The target was a 4'-phosphopantetheinyl transferase domain-containing protein from Sphingomonas.

Target sequence: MIPLRHDGPLDRLDWDGTSPVIWRTADPGRGQRAPLADMLLTRLADEPVRLTRSITGQPRVAAPHGWYIGIAGRGELCLIAAARQPIAVDREAVDDAPPLWDMLTPAEARAVRAAPDPSRQWLRRWTIKEAYAKLVGDPRRMAAETIETRLIDDRQATAHRQGERAAHCWTRDVGGAIETVALWA

Starting minibinder sequence: MEIDYFLVLRLRRIYDKYMLRMEELYESGNATEEQLEELIKKMREEFRKAFEEYIEEQGDDFDK

Here is the predicted structure of the unmutated complex.
Amino acid sequence: MIPLRHDGPLDRLDWDGTSPVIWRTADPGRGQRAPLADMLLTRLADEPVRLTRSITGQPRVAAPHGWYIGIAGRGELCLIAAARQPIAVDREAVDDAPPLWDMLTPAEARAVRAAPDPSRQWLRRWTIKEAYAKLVGDPRRMAAETIETRLIDDRQATAHRQGERAAHCWTRDVGGAIETVALWA
Amino acid sequence: MEIDYFLVLRLRRIYDKYMLRMEELYESGNATEEQLEELIKKMREEFRKAFEEYIEEQGDDFDK
Repeated sequence: MIPLRHDGPLDRLDWDGTSPVIWRTADPGRGQRAPLADMLLTRLADEPVRLTRSITGQPRVAAPHGWYIGIAGRGELCLIAAARQPIAVDREAVDDAPPLWDMLTPAEARAVRAAPDPSRQWLRRWTIKEAYAKLVGDPRRMAAETIETRLIDDRQATAHRQGERAAHCWTRDVGGAIETVALWA
Repeated sequence: MEIDYFLVLRLRRIYDKYMLRMEELYESGNATEEQLEELIKKMREEFRKAFEEYIEEQGDDFDK
């Protein structure tokens, strides 16, 4: 299922009733992202929403059941995701920092070195790994080099760690950042 | 207190970025103490922002 990406005011969202929704909006800052998630989910579910956190601090939907959210804030923008299935998002600003090579598998490192823009491909794989770790639900204990990424094309990828489910990921370059969505395959 | 693995990697990436910039400045042959101090100030600011963003993601009151 392909995520529906929506930029801008929530009242302009034209939702198809089924797709995961990724809402890109101004980052309201400290303590203010949960209200945005509440707004989005209330609109999609059309009923009162109660949000909570897992033991590991990940945002969760306590009510209504059967809904899932993801949150990523970086710089001046925030991604709020809502879906009828587990979903994770990540957003990273593109910059000129060198790759962290030890966070890649040998095959990934070879691909990054061969890329037209190694730092950009490294960052893309980084956002995929972080989104995957969030999807698994315990990013604090997941070493990035244990998560294998495979790029399908400029927008799609997979992520997998041994002993866990695989994820399908969608990435895009937008506004000087890479934004990634992960769903279980 | 255990620090998030990905937060540590983000901080390492910020550090590497500014070390590279300082090396390039030094290799230019024109580095001044003021220029180096400005890079260190920018690096500390990026560390502060990364930590604040992490704390906000762990934000207290989803409550209920």

All structures and binding outcomes here were predicted by computation, with no experimental measurement behind them.

## Design 1

Asp61→Gln was made in the binder's C-terminal loop, where the aspartate had no lasting contact with the target. In simulations of the complex, the variant was predicted to bind about as favorably as the starting sequence. Gln61 only grazed target Ala34, so the position probably contributed little in this pose. The starting sequence remained the template, the best design so far.

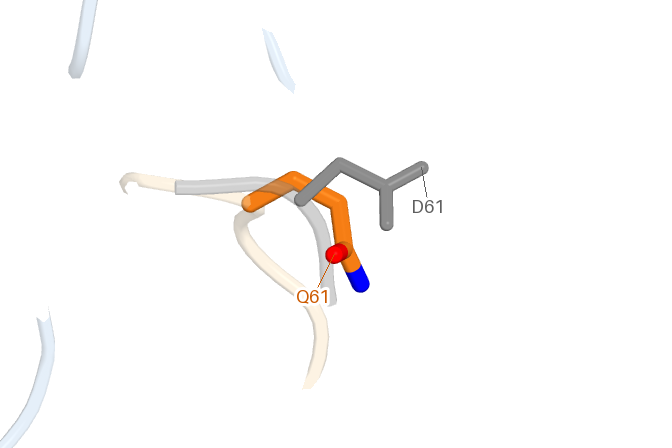
Asp61→Gln, with no target residue near enough to draw; close-ups show old side chains in gray, new ones in orange and target residues in blue. Throughout, dashed lines are the polar contacts of just the one model drawn; the description keeps to bonds found in a majority of the models.

## Design 2

Glu53→Asp shortened a side chain in the binder's second helix that had formed a salt bridge with target Arg74 and a hydrogen bond to the Gly75 backbone. The predicted effect on binding was an improvement over the template. Asp53 stayed against Arg74 but paired with target Arg33, while binder Arg10 gained a salt bridge to target Asp90. The shorter acid may have let the helices settle better among these charges. This became the template.

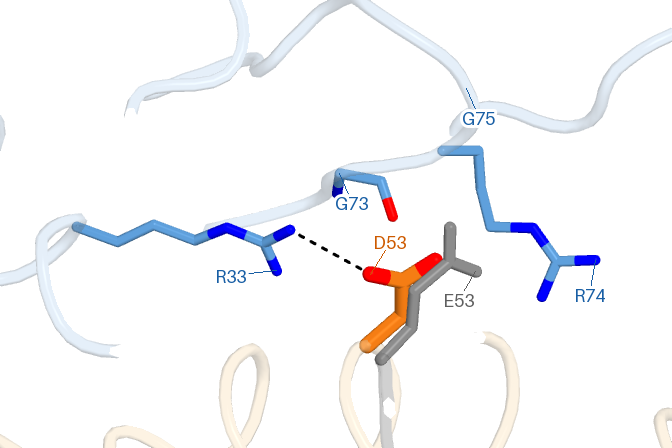
Glu53→Asp with target Arg33, Arg74 and Gly75.

## Design 3

Lys41→Asp/Glu56→Tyr altered the second helix. Lys41 had no regular target partner, whereas Glu56 lay against target Arg30, hydrogen-bonded to the Gly31 backbone and formed a salt bridge with Arg33. Against the template, the pair was predicted to give a poorer binder. Asp41 made no contact, and Tyr56 stayed against both arginines but could not supply the salt bridge. The binder's tail also lost bonds to target Arg53. Either loss may have mattered, and the design was set aside.

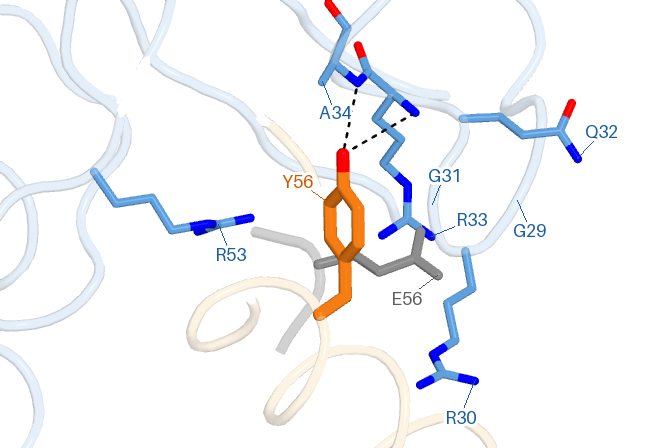
Glu56→Tyr with target Arg30, Gly31, Arg33 and Arg53.

## Design 4

In Tyr5→Asp/Glu56→Gln/Asp63→Leu, the first-helix tyrosine had rested on target Met142, Ala143 and Ala144 and hydrogen-bonded to Glu145. Glu56 had paired with target Arg33, and Asp63, in the tail, had touched target Arg53. The variant was predicted to bind far worse than the template, and no reliable complex emerged. Placing an acid near target Glu145 while removing acids near the arginines was plausibly unfavorable, though no single substitution could be blamed.

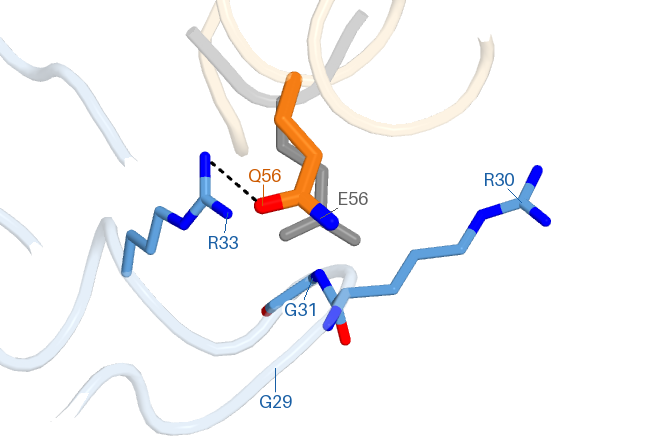
Glu56→Gln with target Arg30, Gly31 and Arg33.

## Design 5

Glu52→Leu replaced a second-helix residue that had no persistent target contact. In simulations, the variant was predicted to bind less favorably than the template. Leu52 found no partner either, and binder Arg10 lost its contacts with target Asp90 and Trp126. The local contacts did not explain the result, although removing negative charge near an arginine-rich surface may have contributed.

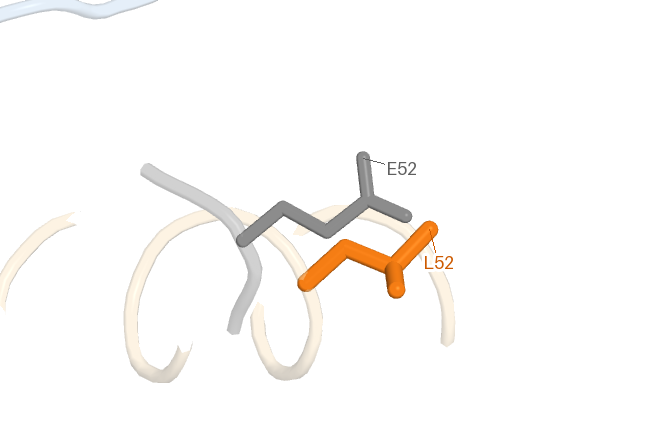
Glu52→Leu, with no target residue close enough to be drawn.

## Design 6

Phe6→Tyr/Arg10→Tyr/Tyr54→Asn/Asp63→Leu involved both helices and the tail. Phe6 had nestled among target Trp126, Lys129, Glu130, Ala133, Pro139 and Ala144, and Arg10 had formed salt bridges with Asp90, Glu92 and Glu130. Tyr54 only brushed the target, and Asp63 touched its Arg53.

The computed effect on binding was a large reduction from the template, with no dependable docking arrangement. Tyrosine at position 10 could not balance the target's acids, and a hydroxyl at position 6 may have crowded that pocket, but the substitutions were not tested separately.

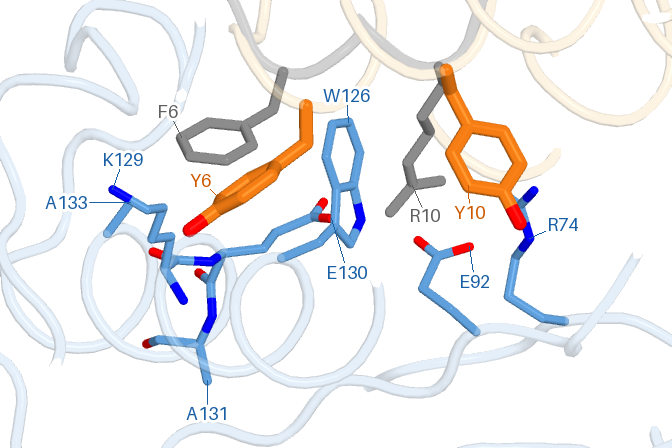
Phe6→Tyr/Arg10→Tyr laid onto the template's pose, with target Glu92, Trp126, Lys129, Glu130 and Ala133.

## Design 7

Arg10→Met/Arg13→His/Tyr54→Met/Asp61→Asn replaced two first-helix arginines. Arg10 had engaged the acids around target Glu92, while Arg13 had paired with Asp95 and lain against Ala97 and Trp122. Tyr54 was marginal, and Asp61 touched target Gly31 and Ala34. Against the template, this was predicted to be a much poorer binder, and it could not be placed with confidence. Loss of positive charge facing the acidic patch was the likeliest reason.

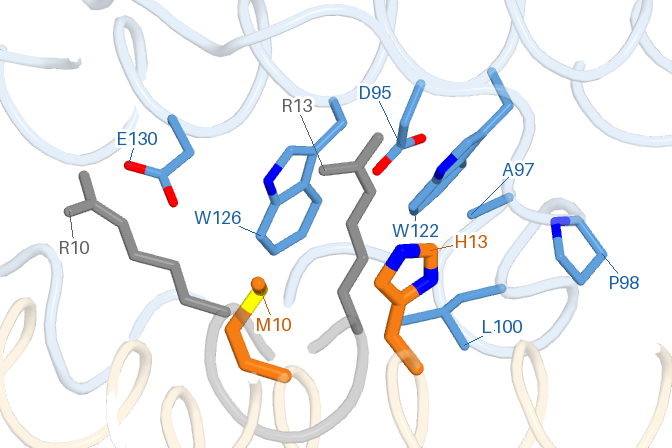
Arg10→Met/Arg13→His with target Asp95, Ala97, Trp122, Trp126 and Glu130.

## Design 8

Arg13→Ser changed only the arginine that reached target Asp95, Ala97 and Trp122. The substitution was predicted to make binding far worse than the template's, again without a trustworthy pose. Serine has neither the charge to pair with an aspartate nor the length to cover a tryptophan. This result suggested that Arg13 was an anchor, and that its loss could have sufficed to explain design 7.

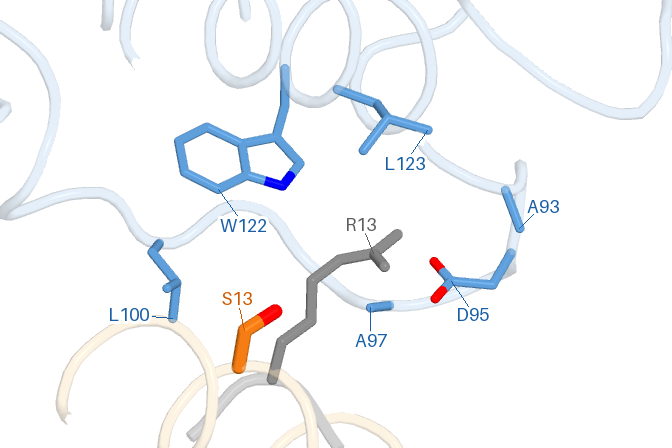
Arg13→Ser with target Asp95, Ala97, Leu100 and Trp122.

## Design 9

Glu56→Ala trimmed the side chain that had contacted target Arg30, Gly31 and Arg33. In the modelled complex, the variant was expected to bind less favorably than the template. Ala56 kept only the Arg30 contact, and binder Arg10 lost target Asp90 and Trp126. A methyl group was probably too small and nonpolar to hold this stretch of the target.

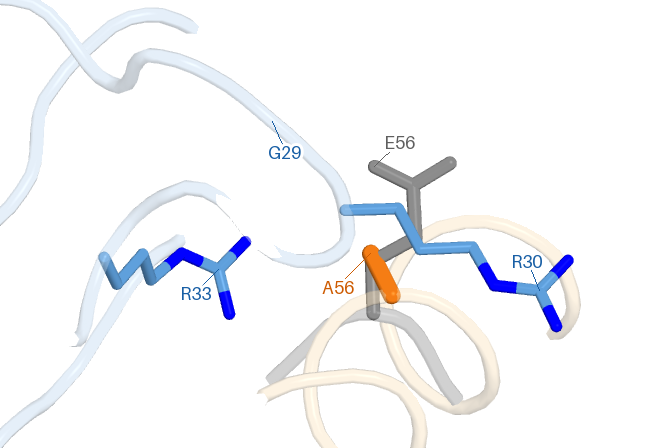
Glu56→Ala, with the old binder laid onto the new pose, beside target Arg30 and Arg33.

## Design 10

Glu56→Ala/Glu57→Lys/Asp61→Asn/Phe62→Tyr altered the end of the second helix and the tail. Glu56 had paired with target Arg33 and Glu57 with Lys134. Asp61 had touched target Gly31 and Ala34, and Phe62 had occupied a largely nonpolar patch including Leu51, Ile69 and Ile71.

The predicted effect was a large reduction in binding relative to the template. Lys57 paired with target Glu130 but sat near the like charges of Arg74 and Lys134. Tyr62 lost both isoleucines, Asn61 made only faint contact, and Ala56 retained just Arg30. Charge repulsion and looser packing probably added to the cost of the alanine.

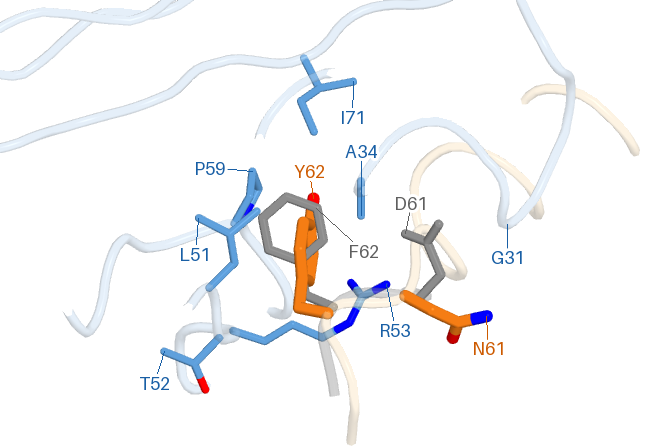
Phe62→Tyr/Asp61→Asn with target Ala34, Leu51, Arg53, Pro59 and Ile71.

## Design 11

Glu56→Tyr/Asp63→Asn removed the acids that had contacted target Arg33 and Arg53, respectively. Against the template, the result was predicted to be a poorer binder. Tyr56 touched only target Arg30, Asn63 lost contact, and binder Tyr5 let go of target Ala144 and Glu145. In this setting the ring apparently gained too little to offset the lost interactions. Design 2 was still the template.

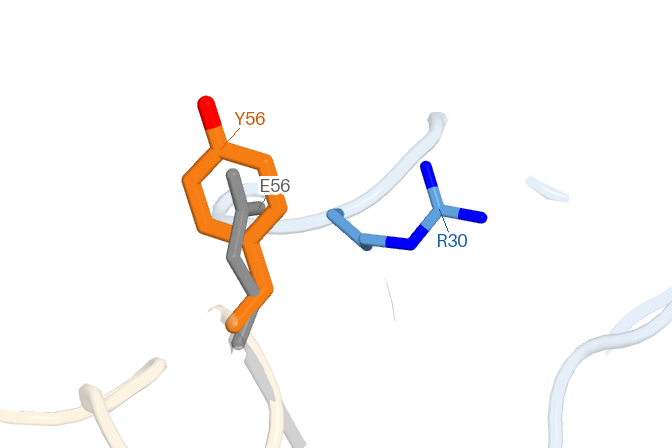
Glu56→Tyr, with the old binder laid onto the new pose, beside target Arg30.

## Design 12

Tyr5→Pro/Leu7→Tyr/Lys49→Glu/Gln58→Asn was spread along the binder. Tyr5 had covered target Met142 through Glu145, and Leu7 had no stable contact. Lys49, in the second helix, had paired with target Asp27 but lay near the like-charged Arg33, and Gln58, in the tail, had hydrogen-bonded to target Arg53 and Gln58.

The variant was predicted to bind better than the template. Pro5 rested on target Arg140 and Ala143, Tyr7 stayed clear of the interface, and Asn58 touched it only lightly. Glu49 made a backbone hydrogen bond with target Arg30, which also gained binder Glu52 and Asp53 as partners. The charge reversal may have suited this basic region, and proline is well tolerated at the start of a helix, but neither was isolated. All four substitutions entered the template.

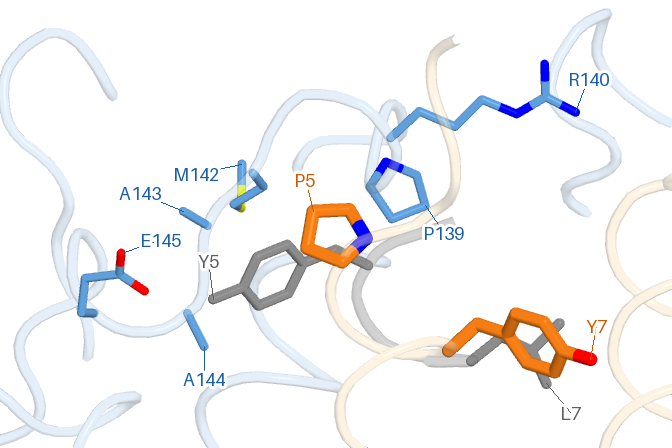
Tyr5→Pro/Leu7→Tyr with target Arg140, Met142, Ala143, Ala144 and Glu145.

## Design 13

In Ile3→Val/Lys17→Asp/Glu49→Pro/Glu57→Asp, Ile3 and Glu57 had only skimmed the target. Lys17, in the first helix, had formed a salt bridge with target Asp95 beside Asp96, and Glu49 had bonded to target Arg30. In simulations, the variant was predicted to bind far less favorably than the template and had no convincing pose. Asp17 would have faced like charges, and a mid-helix proline could have distorted the binder; either might have been responsible.

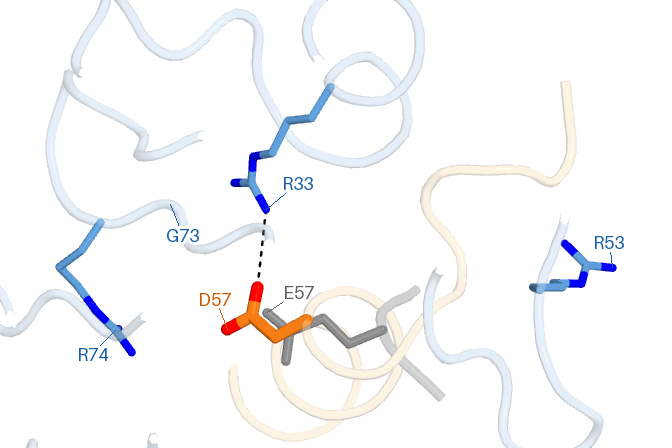
Glu57→Asp with target Arg33, Arg53 and Arg74.

## Design 14

Arg12→Lys changed a first-helix residue that had lain against target Leu100 and paired with Asp102. The predicted effect on binding was roughly neutral relative to the template. Lys12 kept the Leu100 contact but not the salt bridge, suggesting that this particular pairing added little. The template kept Arg12.

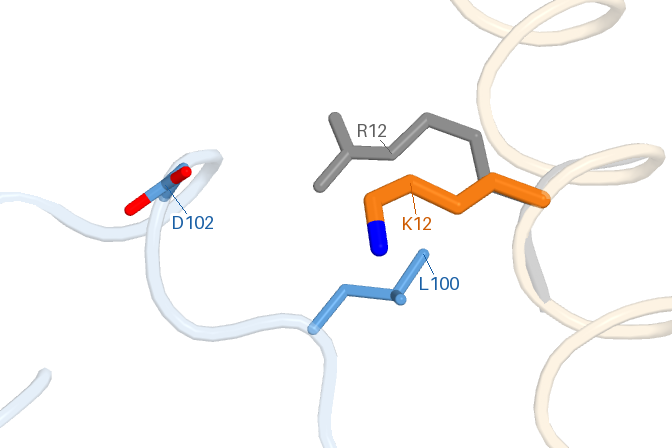
Arg12→Lys with target Leu100 and Asp102.

## Design 15

Pro5→Tyr/Arg10→Gln/Tyr15→Phe/Glu33→Pro changed two interface residues and two without steady contacts. Pro5 had touched target Arg140 and Ala143, and Arg10 had formed salt bridges with Glu92 and Glu130. Against the template, the variant was predicted to be a poorer binder. Tyr5 regained target Ala144 and Glu145, but Gln10 offered only a hydrogen bond to Glu92, and binder Glu49 and Asp53 lost their bonds to target Arg30. Phe15 and Pro33 made no contacts. The missing charge at position 10 was a plausible cause, consistent with designs 6 and 7.

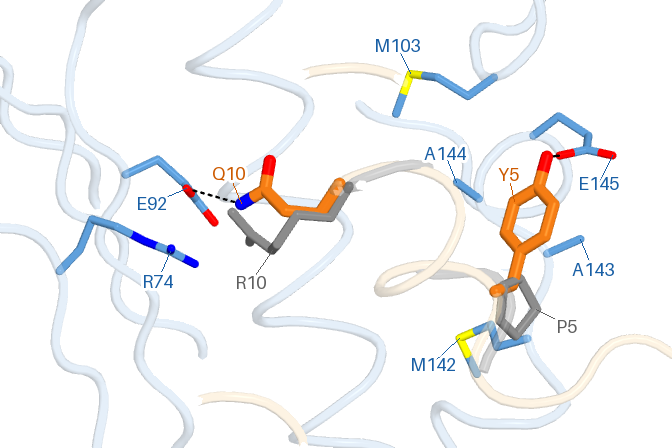
Pro5→Tyr/Arg10→Gln with target Arg74, Glu92, Ala143, Ala144 and Glu145.

## Design 16

Asp16→Asn/Glu24→Arg/Gly59→Pro altered the first helix and the tail. Asp16 had rested against target Pro98, Glu24 had no consistent partner, and Gly59 had just reached target Gly57. The variant was predicted to bind better than the template.

Asn16 kept the Pro98 contact, Arg24 formed a salt bridge with target Asp96, and Pro59 leaned on target Arg53. Binder Arg13 added bonds to target Glu92 and the Ala93 backbone. A more positive helix probably complemented the acidic loop, and proline may have steadied the tail. The three substitutions were carried forward together.

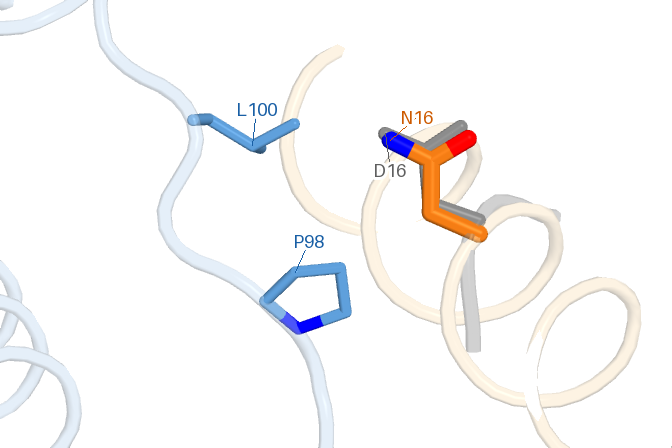
Asp16→Asn with target Pro98 and Leu100.

## Design 17

Glu56→Tyr/Asp61→Gln revisited two earlier substitutions. In the current template, Glu56 contacted target Arg30, Gly31 and Arg33, and Asp61 paired with target Arg140. In simulations, the variant was predicted to bind more favorably than the template.

Tyr56 lay against target Arg30 and Gly31 and also reached Arg53, forming hydrogen bonds with it. Gln61 stayed against Arg140, while binder Asp60 took over the salt bridge. Unlike in designs 3 and 11, the tyrosine had neighboring acids holding Arg30 and a remodelled tail beside it, which may explain the different outcome. Its contribution could not be separated from that of Gln61, and both were kept.

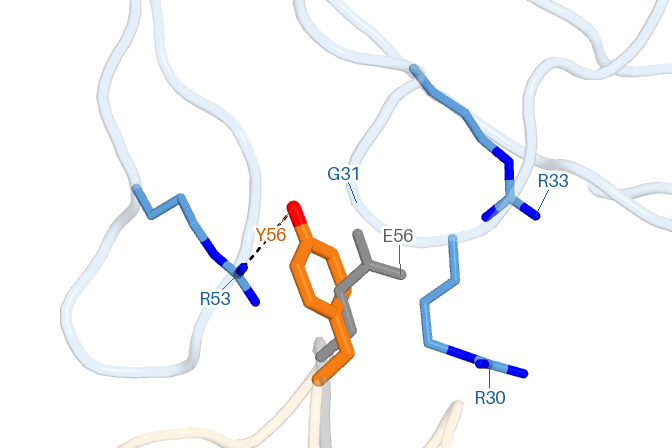
Glu56→Tyr with target Arg30, Gly31, Arg33 and Arg53.

## Final design and target preferences

Design 17 was the best overall and was predicted to bind far better than the starting sequence, with a confidently modelled interface. It combined the substitutions of designs 2, 12, 16 and 17.

Final sequence: MEIDPFYVLRLRRIYNKYMLRMERLYESGNATEEQLEELIKKMREEFREAFEDYIYENPDQFDK

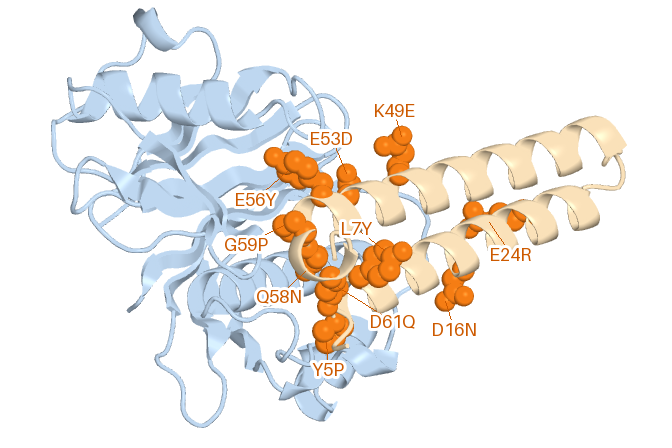
The final complex, with the target in pale blue, the binder in pale orange and side chains that differ from the start as orange spheres.

The predictions favored a first helix presenting long, positive side chains to the target's acids. Binder Arg13 had the clearest support, pairing with Glu92 and Asp95 while covering Trp122 and Trp126. Arg10 engaged target Glu92 and Glu130, and Lys17, Arg21 and Arg24 lined Asp95 and Asp96. Position 12 accepted lysine as well as arginine. Binder Phe6, near target Ala133 and Ala144, and Leu9, against Leu100, Met103 and Trp126, supplied nonpolar packing, although neither was tested alone.

On the second helix and tail, the predictions favored the opposite charge: acids at binder positions 49, 52 and 53 around target Arg30 and Arg74, and at position 60 beside Arg140. Position 56 did best with a side chain that could reach and bond to the target, glutamate in the earlier templates and tyrosine once its surroundings had changed. Proline appeared in improved designs at the start of the first helix and in the tail.

The predictions argued most directly against serine at position 13, alanine at 56 and leucine at 52. With less certainty, because other substitutions came with them, they also disfavored neutral residues at 10, aspartate at 5 or 17, lysine at 57 and proline in the middle of the second helix.